The target is a DUF3892 domain-containing protein from Flavobacterium.

Target sequence: MERYYISQVRKDIHGVVTDVMLHFSNSQTLSIIGIKNTAFVIQLINSGNSVYTMIWGYPTWHSGAEVSVVRSADGRSYLRTNRNQNDRDNLDNLFPLQN

Starting nanobody, numbered sequentially: QVQLVESGGGLVQAGGSLRLSCAVSGRTSNLFLTGWFRQAPGKEREFVATIDSFGIMTLYADSVKGRFTISRDTAKNMVFLQMNSLKIEDTALYYCAVSGTIDMNGIPKAENYQYWGQGTQVTVSS

Structure prediction before any mutation:
């Protein structure tokens, strides 16, 4: 089981996250994997890996909320963090992808 | 292979300003941090400032906070160190360095940086 982090997101016109900046952690250091679509992240979670948001809070990075897979009524899967949170570690509140 | 070239060093009076540049070339896609370190004669290399590849994270040594600003031009693969209110104790050889990883729990250490430039001399006179 491996731990991954999301630092940035891209959303479609409906506000649904479509792509993320994905990172890998070995518990001491953080590296860049790159931009991945939500299907890739869903597969990571379904394979038993942990995915969290992360945020910069001077002078260090902070682990944020756990990301989970949710299935909509029409059968599509999407990513979610804790609902009803105003925190900047919520998936919907991360910085946008720069490209 | 990654190559780094520093420029912008020189002689300046105390209270003055200098702007250092670091040009980063080669295989840069997985680089996460670009930082500045400095080494005065007879002292160990010390951390000055670092910035991540996204421009979100910046971190400064306590001795330079409020006086130095790190920034980047991503399109040109350039990182800058604006040094204001220079003091005699800022005299050192300034190195640019890059890492593909971030230490999640601490102040960046020189041992965590994989590639280094040759350094640019900054001399602050009274």
């Amino acid at each position: 089981m491996e731990r991954y982090y999301i630092s940035q997101v891209r959303k479609d016109i409906h506000g649904v996250v479509t792509d993320v900046m994905l990172h890998f952690s070995n518990s001491q250091t953080l590296s860049i994997i790159g931009i991945k679509n939500t299907a890739f992240v869903i597969q990571l979670i379904n394979s038993g890996n942990s995915v969290y948001t992360m945020i910069w809070g001077y002078p260090t990075w902070h682990s944020g909320a756990e990301v989970s897979v949710v299935r909509s009524a029409d059968g599509r899967s999407y990513l979610r963090t804790n609902r009803n949170q105003n925190d900047r570690d919520n998936l919907d509140n991360l910085f946008p992808l720069q490209n | 292979q990654v190559q780094l070239v520093e420029s912008g060093g020189g002689l300046v009076q105390a209270g003055g300003s200098l702007r250092l540049s670091c040009a980063v070339s080669g295989r840069t896609s997985n680089l996460f941090l670009t930082g500045w370190f400095r080494q005065a004669p007879g002292k160990e290399r010390e951390f000055v400032a670092t910035i991540d590849s996204f421009g979100i994270m910046t971190l400064y040594a306590d001795s330079v906070k409020g006086r130095f600003t790190i920034s980047r031009d991503t399109a040109k693969n350039m990182v800058f160190l604006q040094m204001n209110s220079l003091k005699i104790e800022d005299t050192a050889l300034y190195y640019c360095a890059v890492s593909g990883t971030i230490d999640m729990n601490g102040i960046p250490k020189a041992e965590n940086y994989q590639y280094w430039g040759q350094g640019t001399q900054v001399t602050v006179s009274s």

All structures and changes in binding here are computational predictions, unconfirmed by measurement.

The p.Phe32Trp, p.Phe54Asp variant is predicted to show weaker binding than the starting nanobody, our initial working design. The binder's Phe32 (CDR1) and Phe54 (CDR2) both rest against target His23 and Ile32, and Phe54 also reaches Gln8 and Met21. The variant has no reliable pose, but extra bulk or a charge could disturb this partly nonpolar patch.

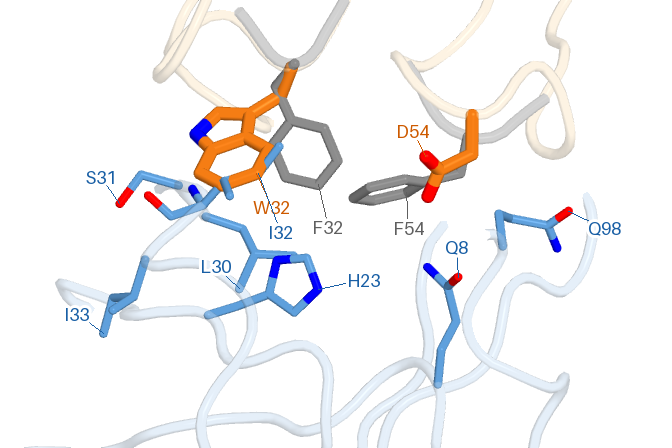
The p.Phe32Trp and p.Phe54Asp swaps, overlaid on the earlier pose near target His23 and Ile32, with old side chains gray, new ones orange and the target blue. Throughout, dashed lines are the polar contacts of just the one model drawn; the description keeps to bonds found in a majority of the models.

With p.Ile56Leu and p.Met57Thr, the nanobody is a weaker predicted binder than the working design. In CDR2, Ile56 meets target Gln8, Trp61 and Phe95, while Met57 lies against Trp56 and Trp61. The new pose is uncertain; altered branching or a shorter, polar side chain may fit these aromatic rings poorly.

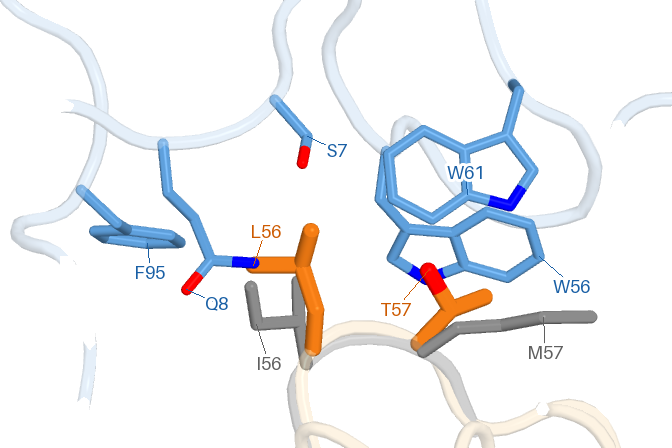
Swaps p.Ile56Leu and p.Met57Thr on the earlier pose, with target Trp56, Trp61 and Phe95.

Next come p.Thr101Val and p.Met104Asp, both in CDR3, and the predicted hold on the target is looser. Binder Thr101 only grazes the target, whereas Met104 nestles against its Tyr5, Thr29 and Leu30. No dependable pose emerges, though burying aspartate there would plausibly be costly.

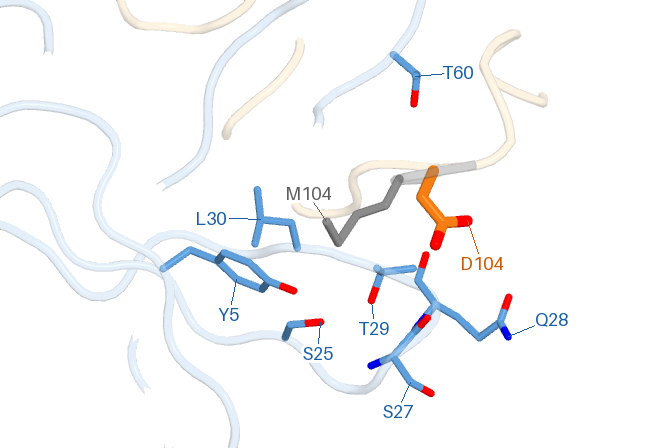
Swap p.Met104Asp on the earlier pose, with target Tyr5, Thr29 and Leu30.

Carrying p.Gly100Leu and p.Thr101Asp, the binder is impaired in predicted binding. Both original CDR3 residues skim the target strand around Leu30 and Ser31. The variant cannot be placed with confidence, and such light contacts do not explain the loss.

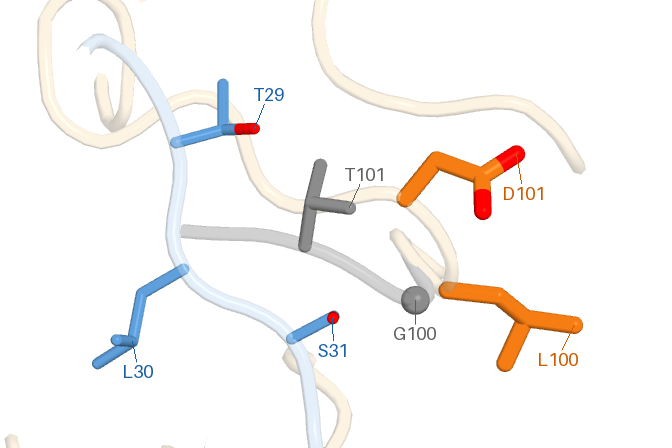
Swaps p.Gly100Leu and p.Thr101Asp on the earlier pose, with target Thr29, Leu30 and Ser31.

The p.Phe54Gln, p.Asp103Tyr design is expected to show weaker binding than the working design. Binder Asp103 (CDR3) merely brushes target Gln28, so losing the Phe54 ring from Met21 and Ile32 is the likelier cause. The swaps are not separated, however, and the pose is unreliable.

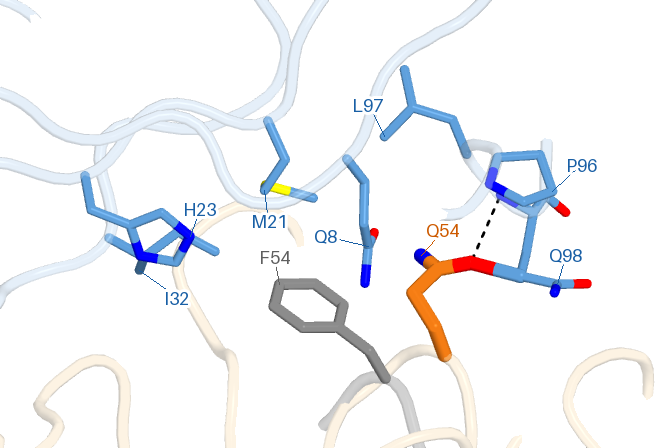
Swap p.Phe54Gln, with target Gln8, Met21, His23 and Ile32.

The p.Phe32Tyr, p.Gly106Asn variant is a far stronger predicted binder and becomes the working design. Binder Tyr32 keeps phenylalanine's contacts with target His23, Leu30, Ser31 and Ile32 and adds a hydrogen bond to His23, as its hydroxyl allows. In CDR3, Asn106 grazes target Gln28 and Thr60, where glycine had no lasting contact. Binder Asp103 also gains a hydrogen bond to Thr29, and Met104 reaches Trp61 and His62. Either swap may contribute.

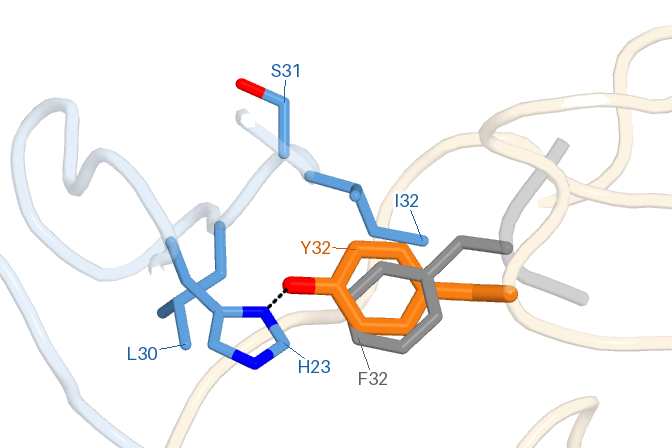
Swap p.Phe32Tyr, with target His23, Leu30, Ser31 and Ile32.

The next change is p.Leu31Tyr with p.Ile107Thr, and the modelled hold is much looser. Binder Leu31 (CDR1) lightly touches target Ile32, and Ile107 (CDR3) sits against Pro59. With no trustworthy new pose, crowding by tyrosine and loss of nonpolar contact with the proline are both only possibilities.

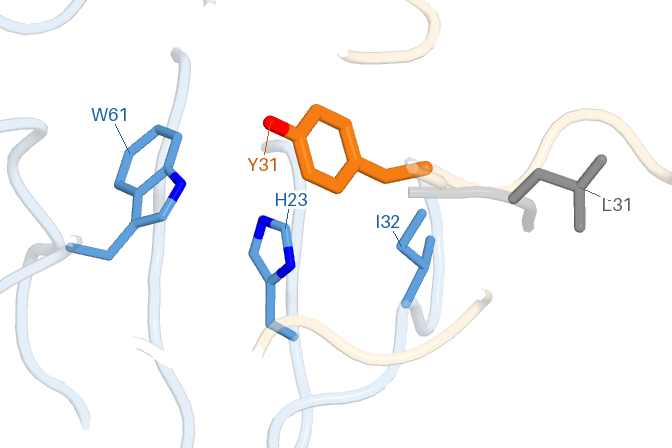
Swap p.Leu31Tyr on the earlier pose, with target His23, Ile32 and Trp61.

Carrying p.Asp103Arg and p.Met104Leu, the binder is improved in predicted binding, and both swaps join the working design. Binder Arg103 hydrogen-bonds to target Thr29, as aspartate did, despite the reversed charge. Leu104 keeps the backbone hydrogen bond to Gln28 and the contacts with Tyr5, Leu30, Trp61 and His62, though it no longer packs against Gln28 or Ser63. Less flexible leucine may settle more readily here, but the contacts show no obvious gain.

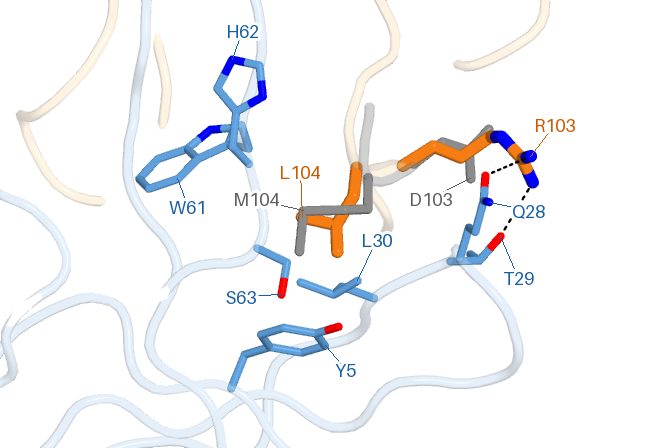
Swaps p.Asp103Arg and p.Met104Leu, with target Tyr5, Thr29, Leu30 and Trp61.

The p.Leu31Tyr, p.Thr101Ala variant is predicted to show far weaker binding than the working design, and its pose is unresolved. Binder Thr101 now rests on target Thr29, a contact that smaller alanine could lose. Tyrosine at binder position 31 has twice accompanied a large loss, which casts suspicion on it without isolating it.

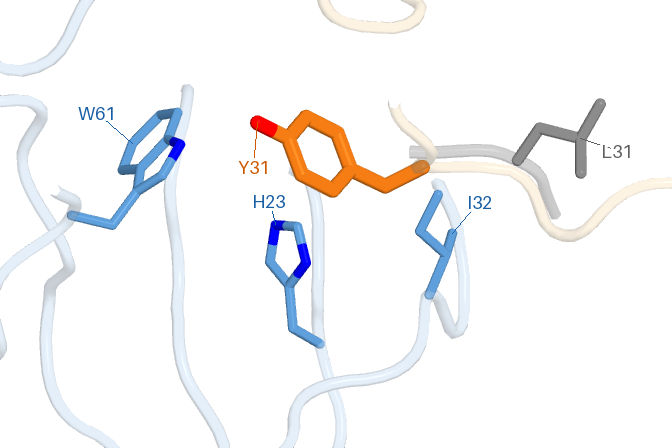
Swap p.Leu31Tyr on the earlier pose, with target His23 and Ile32.

With p.Tyr32Lys and p.Phe54Leu, the nanobody is a much weaker predicted binder. Both rings lying against target His23 and Ile32 are removed, including the tyrosine that hydrogen-bonds to His23 and the Ser31 backbone. No convincing pose results; lysine and leucine may be unable to replace those broad, flat surfaces.

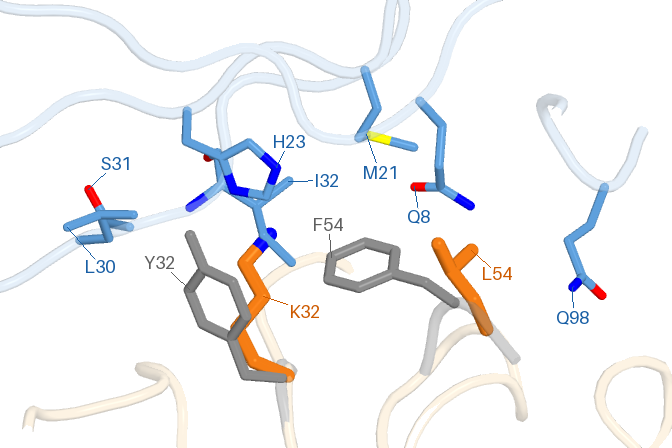
Swaps p.Tyr32Lys and p.Phe54Leu on the earlier pose, with target Met21, His23 and Ile32.

Now take p.Gly100Thr and p.Ile102Thr: the computed grip is far looser. Binder Ile102 (CDR3) pairs its backbone with target Leu30 and sets its side chain against Leu30 and Trp61, while Gly100 only skims the strand. Threonine at 102 would bring a hydroxyl into nonpolar surroundings, a plausible penalty, although the pose is too uncertain to show it.

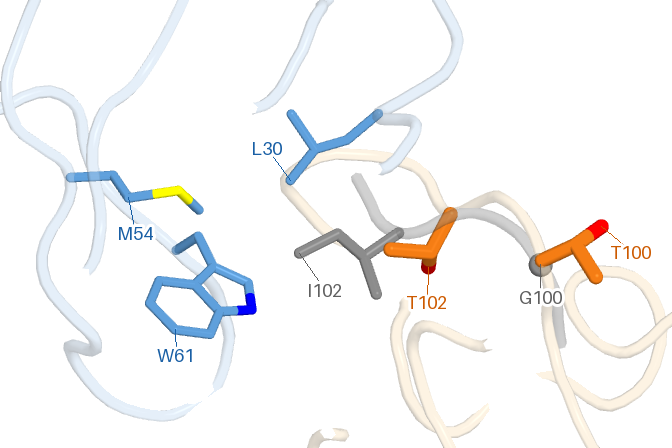
Swaps p.Gly100Thr and p.Ile102Thr, with target Leu30, Met54 and Trp61.

Carrying p.Asp52Val and p.Asn105Thr, the binder is greatly impaired in predicted binding. In CDR2, Val52 lies against target Trp56 and Trp61, where aspartate only brushed Trp61. But in CDR3, Thr105 loses asparagine's backbone pairing with Trp61 and its hydrogen bond to His62. Binder Phe54 also loses its backbone hydrogen bond to Gln8, and Ile56 leaves Gln8 and Trp56. The added nonpolar contact apparently cannot compensate.

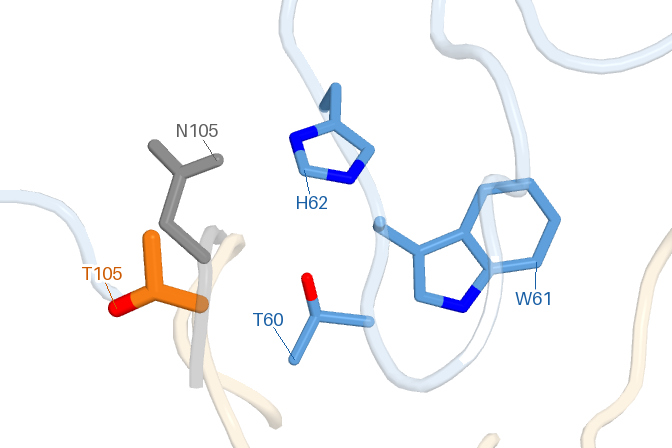
Swap p.Asn105Thr, with target Thr60, Trp61 and His62.

The p.Tyr32Ile, p.Ile102Val variant is expected to bind on par with the working design, which stays as it is. Binder residue 32 still touches target Ser31 and Ile32 but loses its hydrogen bonds and its contacts with His23 and Leu30. Val102 keeps the backbone pairing with Leu30 and the contact with Trp61. New contacts, from binder Phe54 to Trp61 and Thr101 to Leu30, may offset the losses. Tyrosine is thus not indispensable in this combination.

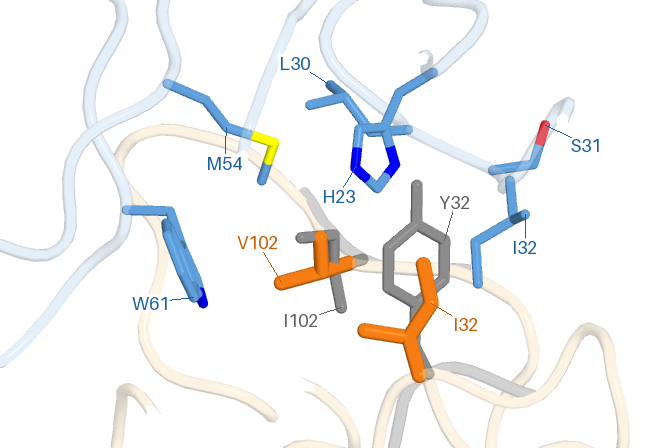
Swaps p.Tyr32Ile and p.Ile102Val, with target His23, Leu30, Ile32 and Trp61.

With p.Tyr32Leu and p.Ser53Trp, the nanobody is a weaker predicted binder. Leucine retains the same target contacts as isoleucine did, while Trp53 (CDR2) finds no stable partner where serine grazed target Ile32. This time binder Phe54 also leaves His23 and loses its hydrogen bond to Gln8. Having both residues 32 and 54 withdraw from His23 may explain the difference.

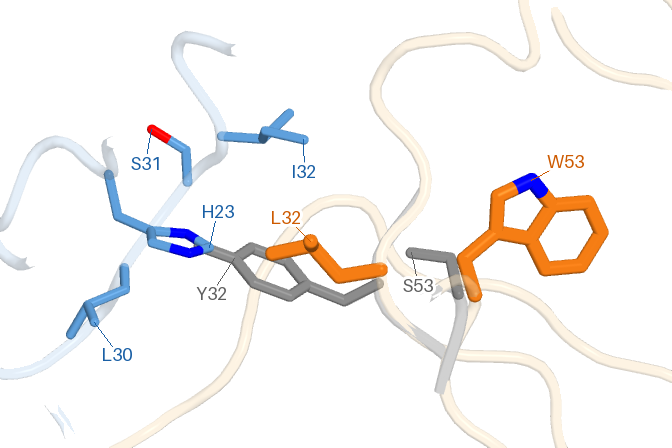
Swaps p.Tyr32Leu and p.Ser53Trp, with target His23, Ser31 and Ile32.

The change is now p.Gly100Phe with p.Leu104Tyr, and the predicted hold is much looser. Binder Phe100 skims the target much as glycine did. Tyr104 keeps the backbone bond to target Gln28 but loses Tyr5 and His62, and binder Ile102 leaves Trp61. The ring at 104 may be too large for the space that leucine fills.

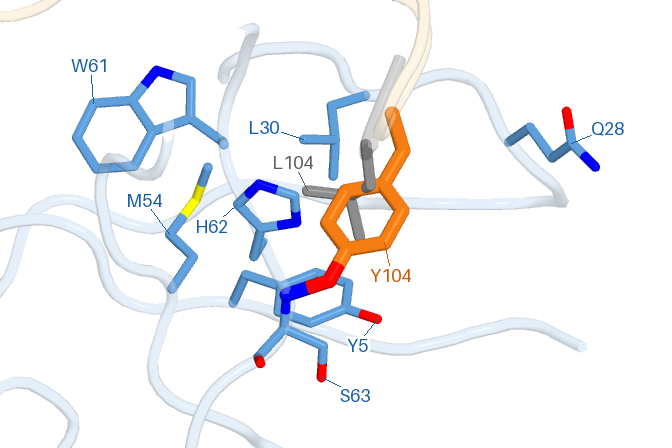
Swap p.Leu104Tyr, with target Tyr5, Leu30, Trp61 and His62.

Carrying p.Gly55Asn and p.Gly100Tyr, the binder is improved in predicted binding, and both swaps are kept. Asn55 (CDR2) brushes target Gln98, where glycine had no regular contact, and Tyr100 only grazes Leu30, Ser31 and Ile32. Binder Asn30 (CDR1) now touches target Ile32 and hydrogen-bonds to its backbone, and Thr101 meets Leu30, although the hydrogen bonds to Ser31 and Gln8 disappear. The benefit may be indirect, through loop shape. Evidently the earlier losses do not mean that position 100 requires glycine.

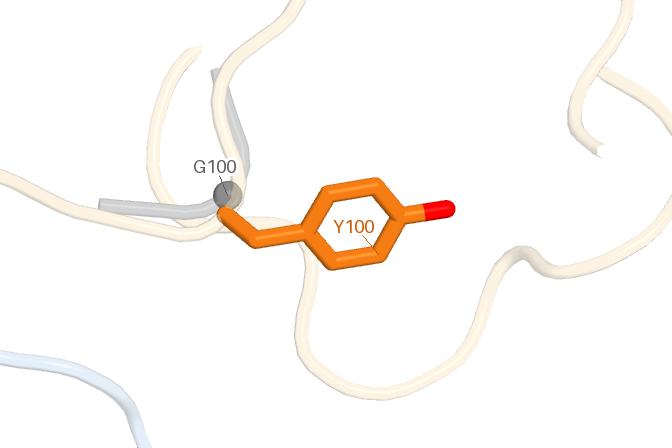
Swap p.Gly100Tyr, with no target residue near enough to be drawn.

This last design is the best overall, with a confidently modelled interface and far stronger predicted binding than the start. It carries p.Phe32Tyr, p.Gly55Asn, p.Gly100Tyr, p.Asp103Arg, p.Met104Leu and p.Gly106Asn.

Final sequence: QVQLVESGGGLVQAGGSLRLSCAVSGRTSNLYLTGWFRQAPGKEREFVATIDSFNIMTLYADSVKGRFTISRDTAKNMVFLQMNSLKIEDTALYYCAVSYTIRLNNIPKAENYQYWGQGTQVTVSS

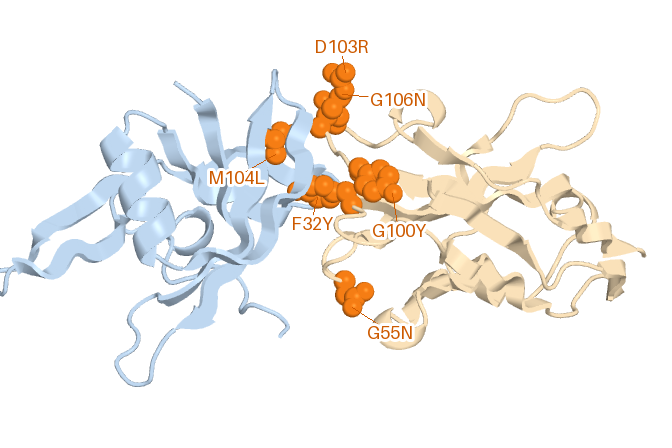
The final complex, with the target pale blue, the binder pale orange and side chains that differ from the start as orange spheres.

For this target, the predictions favor nonpolar packing framed by hydrogen bonds, with the caution that every swap was tested in a pair. Around target His23 and Ile32, they favor phenylalanine at binder position 54 and tyrosine at 32, although isoleucine at 32 is tolerated alongside Val102. Binder Ile56, Met57 and Leu59 provide nonpolar cover for target Trp56 and its neighbors, while Ile107 meets Pro59 and framework Lys65 hydrogen-bonds to Tyr58.

In CDR3, the models favor backbone pairing from binder positions 102, 104 and 105 to target Leu30, Gln28 and Trp61, respectively. The preferred side chains are aliphatic at 102 and 104, with asparagine at 105 to reach His62. The predictions argue against polar replacements at 54, 57, 102 and 107, lysine at 32, aspartate or tyrosine at 104, threonine at 105 and tyrosine at 31.